# Design review: a nanobody against an HxlR family regulator

The target is a bacterial DNA-binding transcriptional regulator of the HxlR family. All structures and binding effects described here are computed predictions, not measurements.

Target sequence: MGLNFRSNCAISSALDLIGDKWSLLILRDMMFFGKKTFSEFAASEEKIATNILSDRLSNLEEAGIIKKGKLPDNKKTNIYSLTPKGITFLPSLIEVILWSDRNLAEHITPENKLLADIIKKDKHSFTEMMYAKLEKEIIIK

Starting nanobody: QLQLVESGGGLVQAGGSMRLSCAASRNTFYDTVGWHRQAPGKQRELVAKILFEFSEYADSVKGRFTISRDNTKNTVYLQMNSLKVEDTAVYYCAAYDQYLNKYYWGQGTQVTVSS

Backbone model:
């Protein structure tokens, strides 16, 4: 269960936390699509299996990237929120989006290019807007 | 399911102003919400769209139309100023849910600009 790092390398250490096929998609769903619940994450087009999803959410929480909680007005539904540490990954996801836009453009539909186009127009303003939004959505103060 | 209901259309004289509303059944901050229009005998065209706090406009309406949103009311607006006869069309609100890769459309509202 604990965090196990294969080496002291920064890239390797990041991969040990988020280097699978699913962890960054969970962060994508939270940052760019506002998703918060297990069922919402499970509904993604990539169709993550529920046992894998459960495991990845647990690992992200153990790493301090997300936090599990409940809505004040719905105590039956578990929600997940990004922590301040988790929010700091936003610039890295933005760079992944831009890299894919430059190098995988033929795969990406015009509707999905809108986010990249917004970012390219003024990356600083987009990043600041998203930081502000994500900070307001932290579940527990 | 996302439901979209347009309102605010009608008859207006050229040079006038009108505001269209698109009420959504849920918050659409993370969706691309747009106004499209279709004049008789023409193809439907995008007029304006908004995603997060960023908007884009067709060249034919830049400077005259403004798209905006009120997240407390789950409503997206199209403020149309300096209206021209060629702006006459049925105006449709549409939302693209990128997460589900799914479009939702309203039923449309008629805007008629008389000279």
């Amino acid at each position: 269960m604990g965090l196990n790092f294969r080496s002291n390398c920064a890239i390797s250490s990041a991969l040990d936390l988020i280097g699978d096929k699913w962890s960054l998609l969970i962060l994508r769903d939270m940052m760019f699509f506002g998703k918060k619940t297990f069922s919402e994450f499970a509904a993604s087009e990539e169709k993550i299996a529920t046992n894998i999803l459960s495991d990845r959410l647990s690992n992200l929480e153990e790493a301090g990237i997300i936090k599990k909680g409940k809505l004040p007005d719905n105590k039956k539904t578990n929600i997940y929120s990004l922590t301040p540490k988790g929010i700091t990954f936003l610039p890295s996801l933005i760079e992944v989006i831009l890299w894919s836009d430059r190098n995988l453009a033929e795969h990406i539909t015009p509707e999905n290019k809108l986010l990249a186009d917004i970012i390219k127009k003024d990356k600083h303003s987009f990043t600041e807007m998203m930081y502000a939004k994500l900070e307001k959505e932290i579940i527990i103060k | 399911q996302l439901q979209l209901v347009e309102s605010g259309g009608g008859l207006v004289q050229a040079g006038g102003s009108m505001r269209l509303s698109c009420a959504a059944s849920r918050n659409t901050f993370y969706d691309t919400v747009g106004w499209h229009r279709q004049a008789p005998g023409k193809q439907r065209e995008l007029v304006a769209k908004i995603l997060f706090e960023f908007s884009e406009y067709a060249d034919s309406v830049k400077g005259r139309f403004t798209i905006s949103r009120d997240n407390t009311k789950n409503t997206v607006y199209l403020q149309m100023n300096s209206l021209k006869v060629e702006d006459t069309a049925v105006y449709y609100c549409a939302a693209y849910d990128q997460y589900l890769n799914k479009y939702y459309w309203g039923q449309g509202t008629q805007v008629t600009v008389s000279s």

Numbering runs sequentially along each chain, without an antibody scheme. In CDR1, the binder's Tyr30 lies against target Phe32, Phe33, Gly34 and Lys133 and hydrogen-bonds to target Glu137. In CDR2, Leu51, Phe52 and Phe54 cover a hydrophobic helical surface formed by target Leu114, Leu115, Ile118, Phe126, Met129 and Met130. In CDR3, Tyr96 meets target Glu111, while Tyr99 sits among target Asp29, Phe33, Lys35, Ala43 and Ser44.

Every mutation is in the binder. Each mutant is built from and compared with the parent, the best design so far.

## CDR1 and CDR3 around target Phe33

Tyr30Asp with Tyr99Arg is expected to hurt. The mutant cannot be placed reliably, so its contacts are unknown. Replacing both rings beside target Phe33 with charges plausibly costs packing, though neither mutation can be blamed alone.

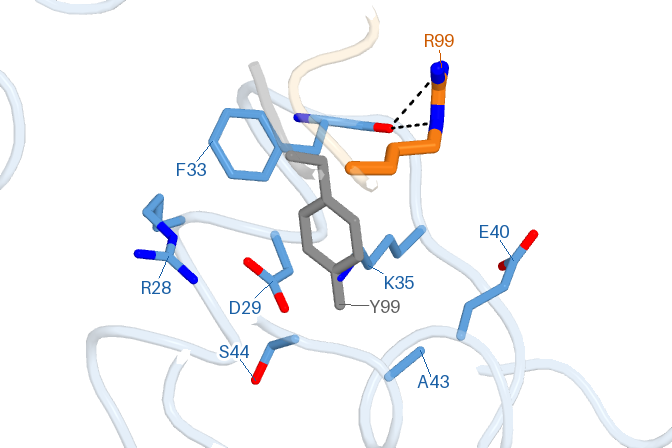
Tyr99Arg near target Asp29, Phe33 and Lys35, with the old side chain gray, the new one orange and target residues blue. Only one of the repeated predictions is pictured each time, with dashes for its possible hydrogen bonds; a bond that most other predictions lack is treated as absent in the text.

Tyr99Ser comes out ahead in the prediction and becomes the parent. Serine gives up the tyrosine's hydrogen bonds to target Asp29, Glu40 and Ser44 but still touches target Phe33. Its backbone now bonds to that of target Glu45, and binder Tyr96 gains a hydrogen bond to target Asn112. A small residue may let the loop settle better.

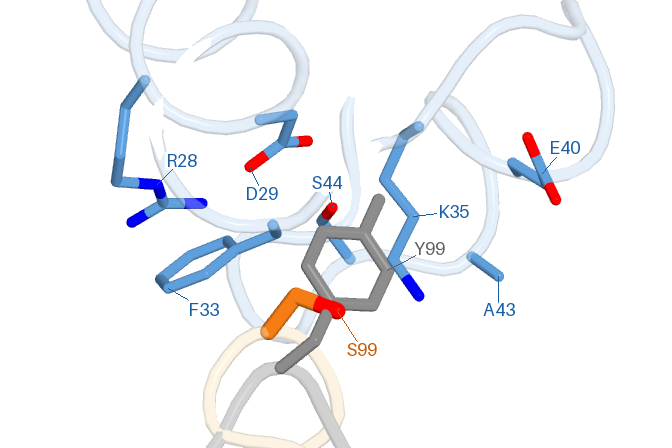
Tyr99Ser beside target Asp29, Phe33 and Ser44.

## The hydrophobic helices and their flanks

With Phe54Pro, predicted binding is much weaker. The parent's ring rests on target Ile118, Phe126 and Met129, whereas the mutant has no dependable pose. Proline restricts the backbone and removes its amide hydrogen, which may distort CDR2.

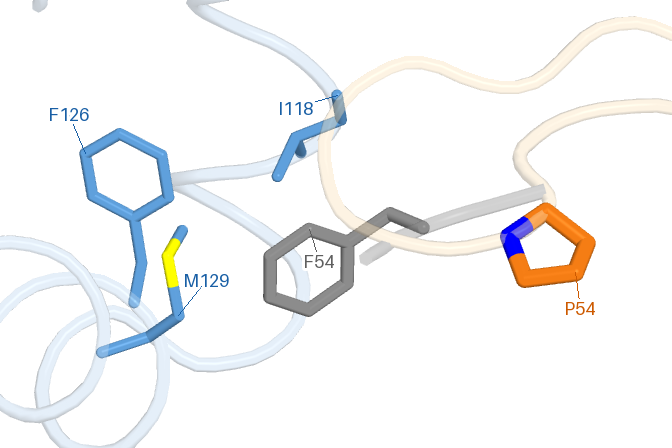
Phe54Pro overlaid on the parent's pose, with target Ile118, Phe126 and Met129.

Phe52Leu with Tyr96Gln comes out far behind in the prediction, and its placement is uncertain. In the parent, Phe52 contacts target Leu115, Phe126, Met129 and Met130, and Tyr96 engages target Glu111 and Asn112. Smaller, nonaromatic replacements probably cover these surfaces poorly, but their effects cannot be separated.

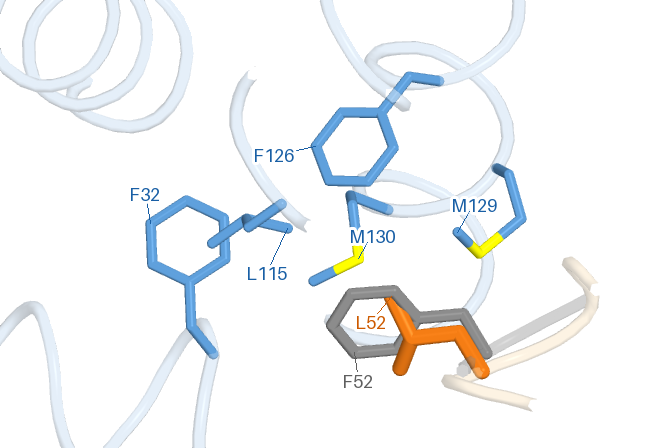
Phe52Leu among target Leu115, Phe126, Met129 and Met130.

Pairing Tyr30Trp with Ser99Arg weakens predicted binding. Tryptophan keeps the tyrosine's packing without its bond to target Glu137. Arginine loses the backbone bond to target Glu45 and lies against target Lys35, where its bulk and positive charge may fit poorly. The binder's hydrogen bonds to target Asn112 also disappear.

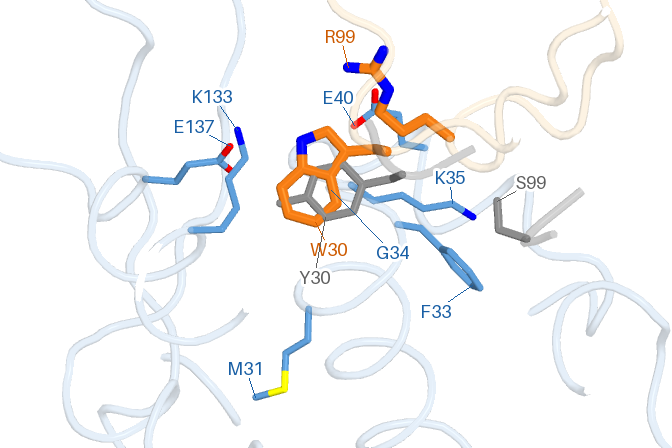
Tyr30Trp and Ser99Arg with target Phe33, Lys35, Lys133 and Glu137.

Leu51Ile with Phe54Pro is expected to hurt badly. The parent's Leu51 touches target Leu114 and Ile118, but no trustworthy pose shows what isoleucine does. Proline alone is already very damaging in the prediction, so it is the likelier cause.

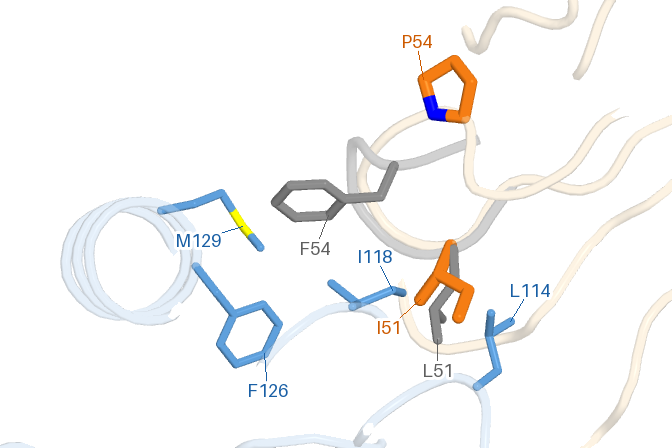
Leu51Ile and Phe54Pro overlaid on the parent's pose, near target Leu114, Ile118 and Phe126.

For Glu53Leu with Glu56Arg, predicted binding is far weaker. In the parent, Glu53 rests on target Met129 and Glu56 only grazes target Leu114. These modest contacts do not explain the drop, and the mutant's pose is unresolved. Making CDR2 more positive may contribute.

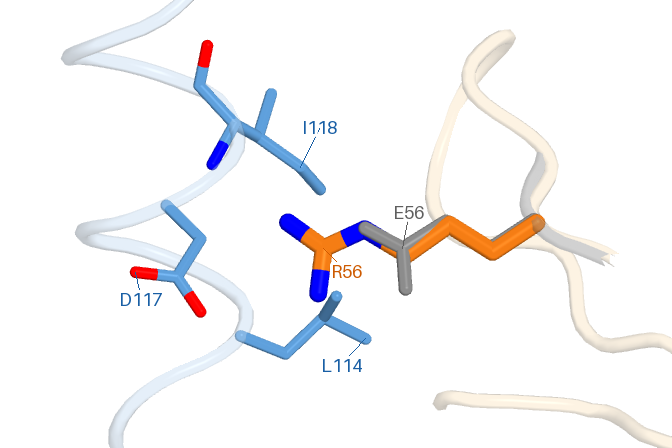
Glu56Arg overlaid on the parent's pose, near target Leu114, Asp117 and Ile118.

Leu51Val with Ser99Gly leaves the prediction about level, so the parent stays. Valine reaches target Leu114 but no longer Ile118, and glycine only brushes target Phe33, Ser44 and Glu45. Both sites appear to tolerate a smaller residue.

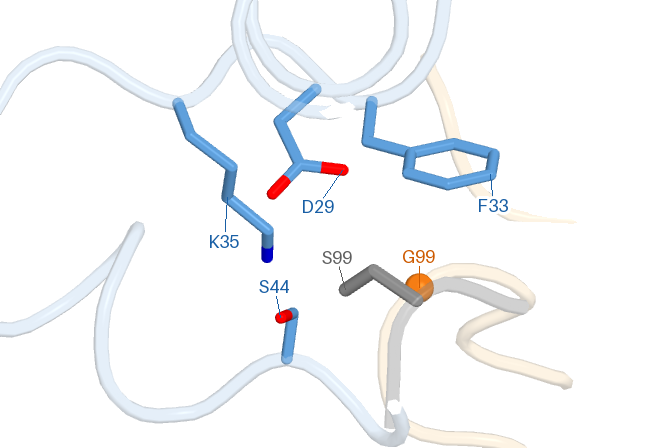
Ser99Gly beside target Asp29, Phe33, Lys35 and Ser44.

## Target Phe33 and the polar rim

Tyr30Phe makes little predicted difference and is not kept. The ring retains its packing on target Phe32, Phe33, Gly34 and Lys133 while the bond to target Glu137 goes, suggesting that the hydroxyl is dispensable.

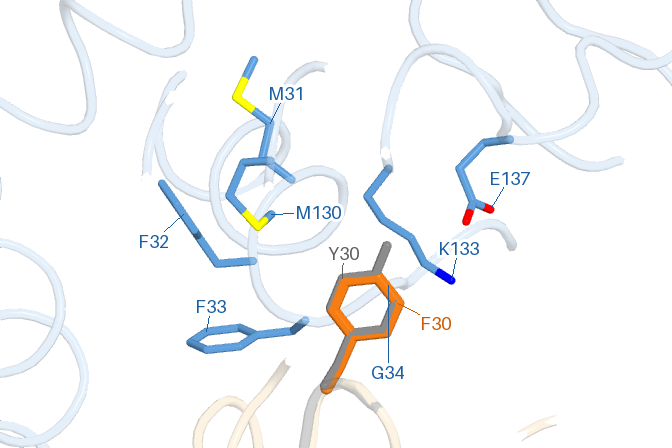
Tyr30Phe with target Phe32, Phe33, Lys133 and Glu137.

Ser99Gly with Tyr103Ser is predicted to roughly match the parent, which stays. Glycine preserves the backbone bond to target Glu45, an interaction that needs no side chain. Ser103 loses the tyrosine's contact with target Glu111, at no evident net cost.

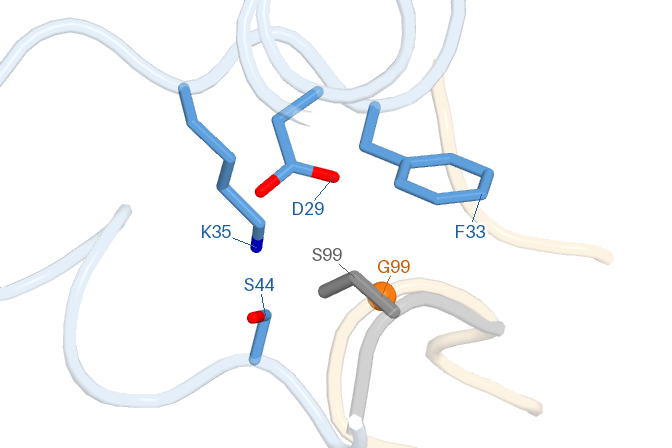
Ser99Gly near target Phe33, Lys35 and Ser44.

Gln98Met also leaves predicted binding about the same and is set aside. Methionine still lies against target Phe33 and Asn112, although binder positions 98 and 96 both lose their hydrogen bonds to the latter. Those bonds seem to add little, perhaps because water can replace them.

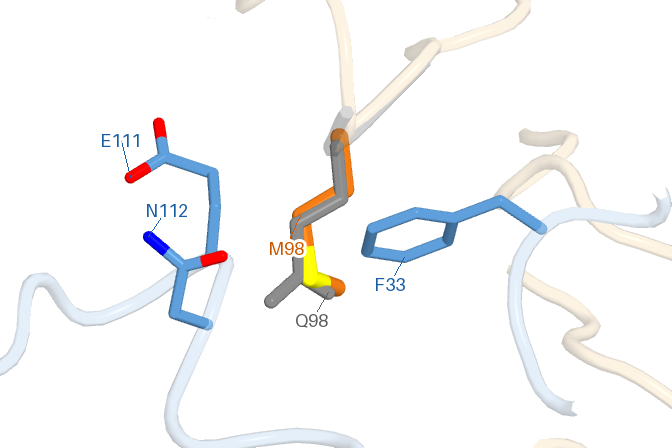
Gln98Met with target Phe33, Glu111 and Asn112.

Tyr30His with Ser99Phe falls behind in the prediction. Histidine loses contact with target Lys133 and Glu137. Phenylalanine recovers the packing of the original Tyr99 but gives up the backbone bond to target Glu45, a hint that broader contact here need not help.

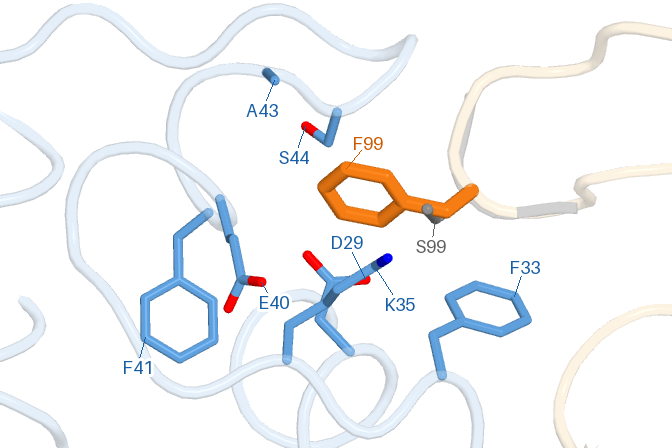
Ser99Phe among target Asp29, Phe33, Lys35, Ala43 and Ser44.

## Target Phe32 and the neighbouring helices

Phe52Tyr with Asp97Glu is expected to help, and both mutations pass into the parent. Tyr52 keeps the hydrophobic contacts and adds a hydrogen bond to the backbone of target Phe32. Glu97 maintains the aspartate's salt bridge with target Lys35. The added bond is a plausible explanation, but the longer acid may also contribute.

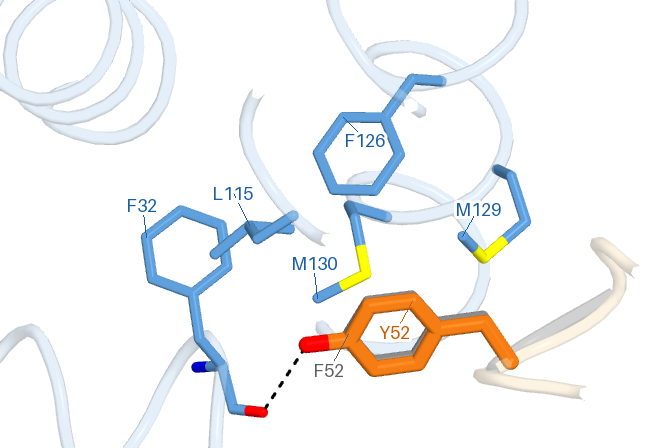
Phe52Tyr with target Phe32, Leu115, Phe126 and Met130.

Predicted binding is weaker for Phe29Val with Tyr30Ala. Valine scarcely reaches target Lys133, on which Phe29 rests, and alanine retains only target Phe33 among the tyrosine's partners. Binder Tyr52 also trades target Leu115 for Lys133. Lost aromatic coverage in CDR1 is the likely cost.

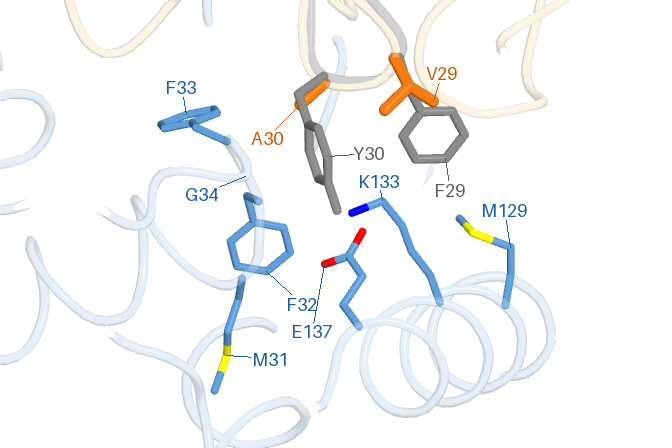
Phe29Val and Tyr30Ala near target Phe32, Phe33 and Lys133.

Leu51Thr comes out about even in the prediction and is not adopted. Threonine keeps target Ile118 but loses Leu114, while binder Tyr52 gains contact with target Ile118. A full leucine appears unnecessary here.

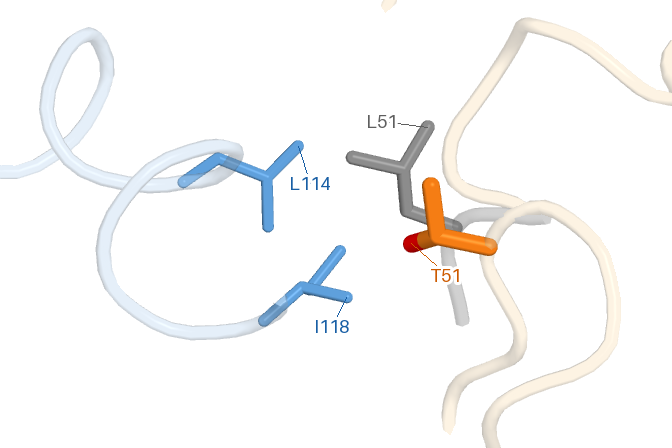
Leu51Thr beside target Leu114 and Ile118.

Tyr30His with Asn101Ser has little expected effect, leaving the parent in place. Histidine exchanges contacts with target Lys133 and Glu137 for a bond to the backbone of target Phe32. Serine hydrogen-bonds to target Glu45, which the asparagine hardly reaches. Gains and losses may cancel.

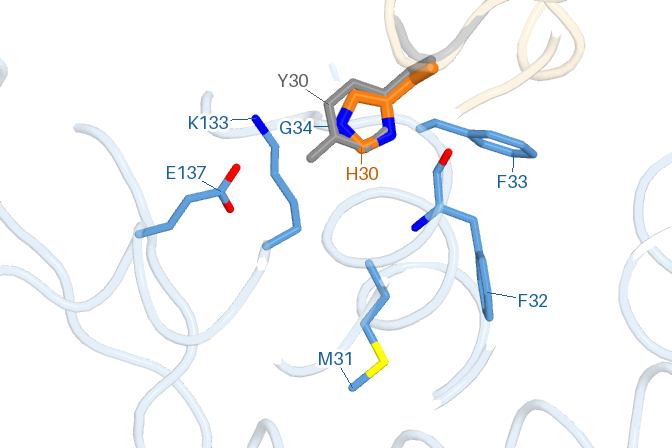
Tyr30His with target Phe32, Phe33, Lys133 and Glu137.

Phe54Asn with Ser99Gly strengthens predicted binding, and both are kept. Asparagine holds on to target Ile118 but leaves target Phe126 and Met129. Glycine retains the backbone bond to target Glu45, and binder Gln98 gains a bond to the backbone of target Phe32. The contacts do not fully explain the gain, and neither mutation is tested alone. Since position 54 can do without its ring, the proline penalty probably reflects backbone strain.

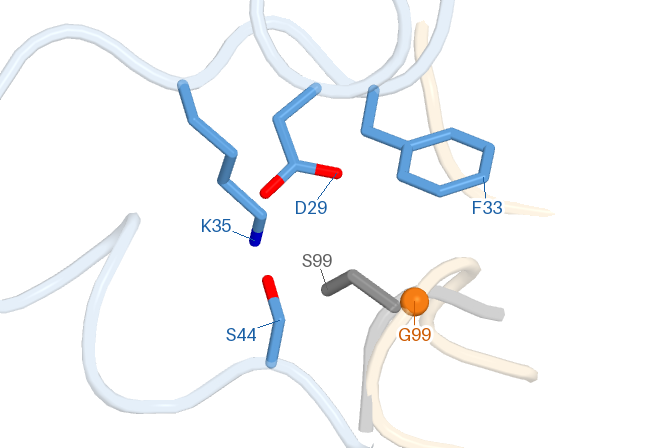
Ser99Gly with target Asp29, Phe33, Lys35 and Ser44.

## The whole interface

The best design carries Phe52Tyr, Phe54Asn, Asp97Glu and Tyr99Gly. It comes out far ahead of the start in the prediction, with a confidently modelled interface.

Final sequence: QLQLVESGGGLVQAGGSMRLSCAASRNTFYDTVGWHRQAPGKQRELVAKILYENSEYADSVKGRFTISRDNTKNTVYLQMNSLKVEDTAVYYCAAYEQGLNKYYWGQGTQVTVSS

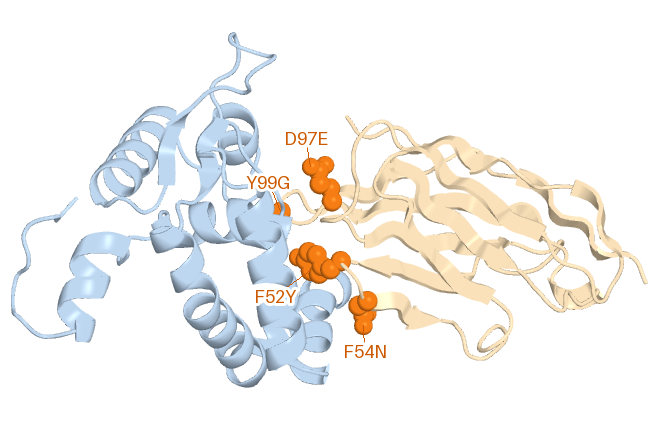
The final complex, with the target pale blue, the binder pale orange and side chains that differ from the start as orange spheres.

The predictions favor aromatic anchors at binder positions 30 and 52. At 30, tyrosine or phenylalanine covers target Phe32 through Gly34 and Lys133. At 52, tyrosine fills the hydrophobic helical patch while bonding to the target backbone. Position 99 does best with serine or glycine, which allow backbone pairing with target Glu45. The best design also has acids at binder positions 56 and 97, forming salt bridges with target Lys121 and Lys35 respectively. Binder positions 51, 98, 101 and 103 appear more forgiving.

The predictions argue against proline at 54 and bulky residues at 99. On the less direct evidence of paired mutations, they also disfavor stripping the rings from 29 and 30 or from 52 and 96, and replacing the CDR2 acids with hydrophobic and positive side chains.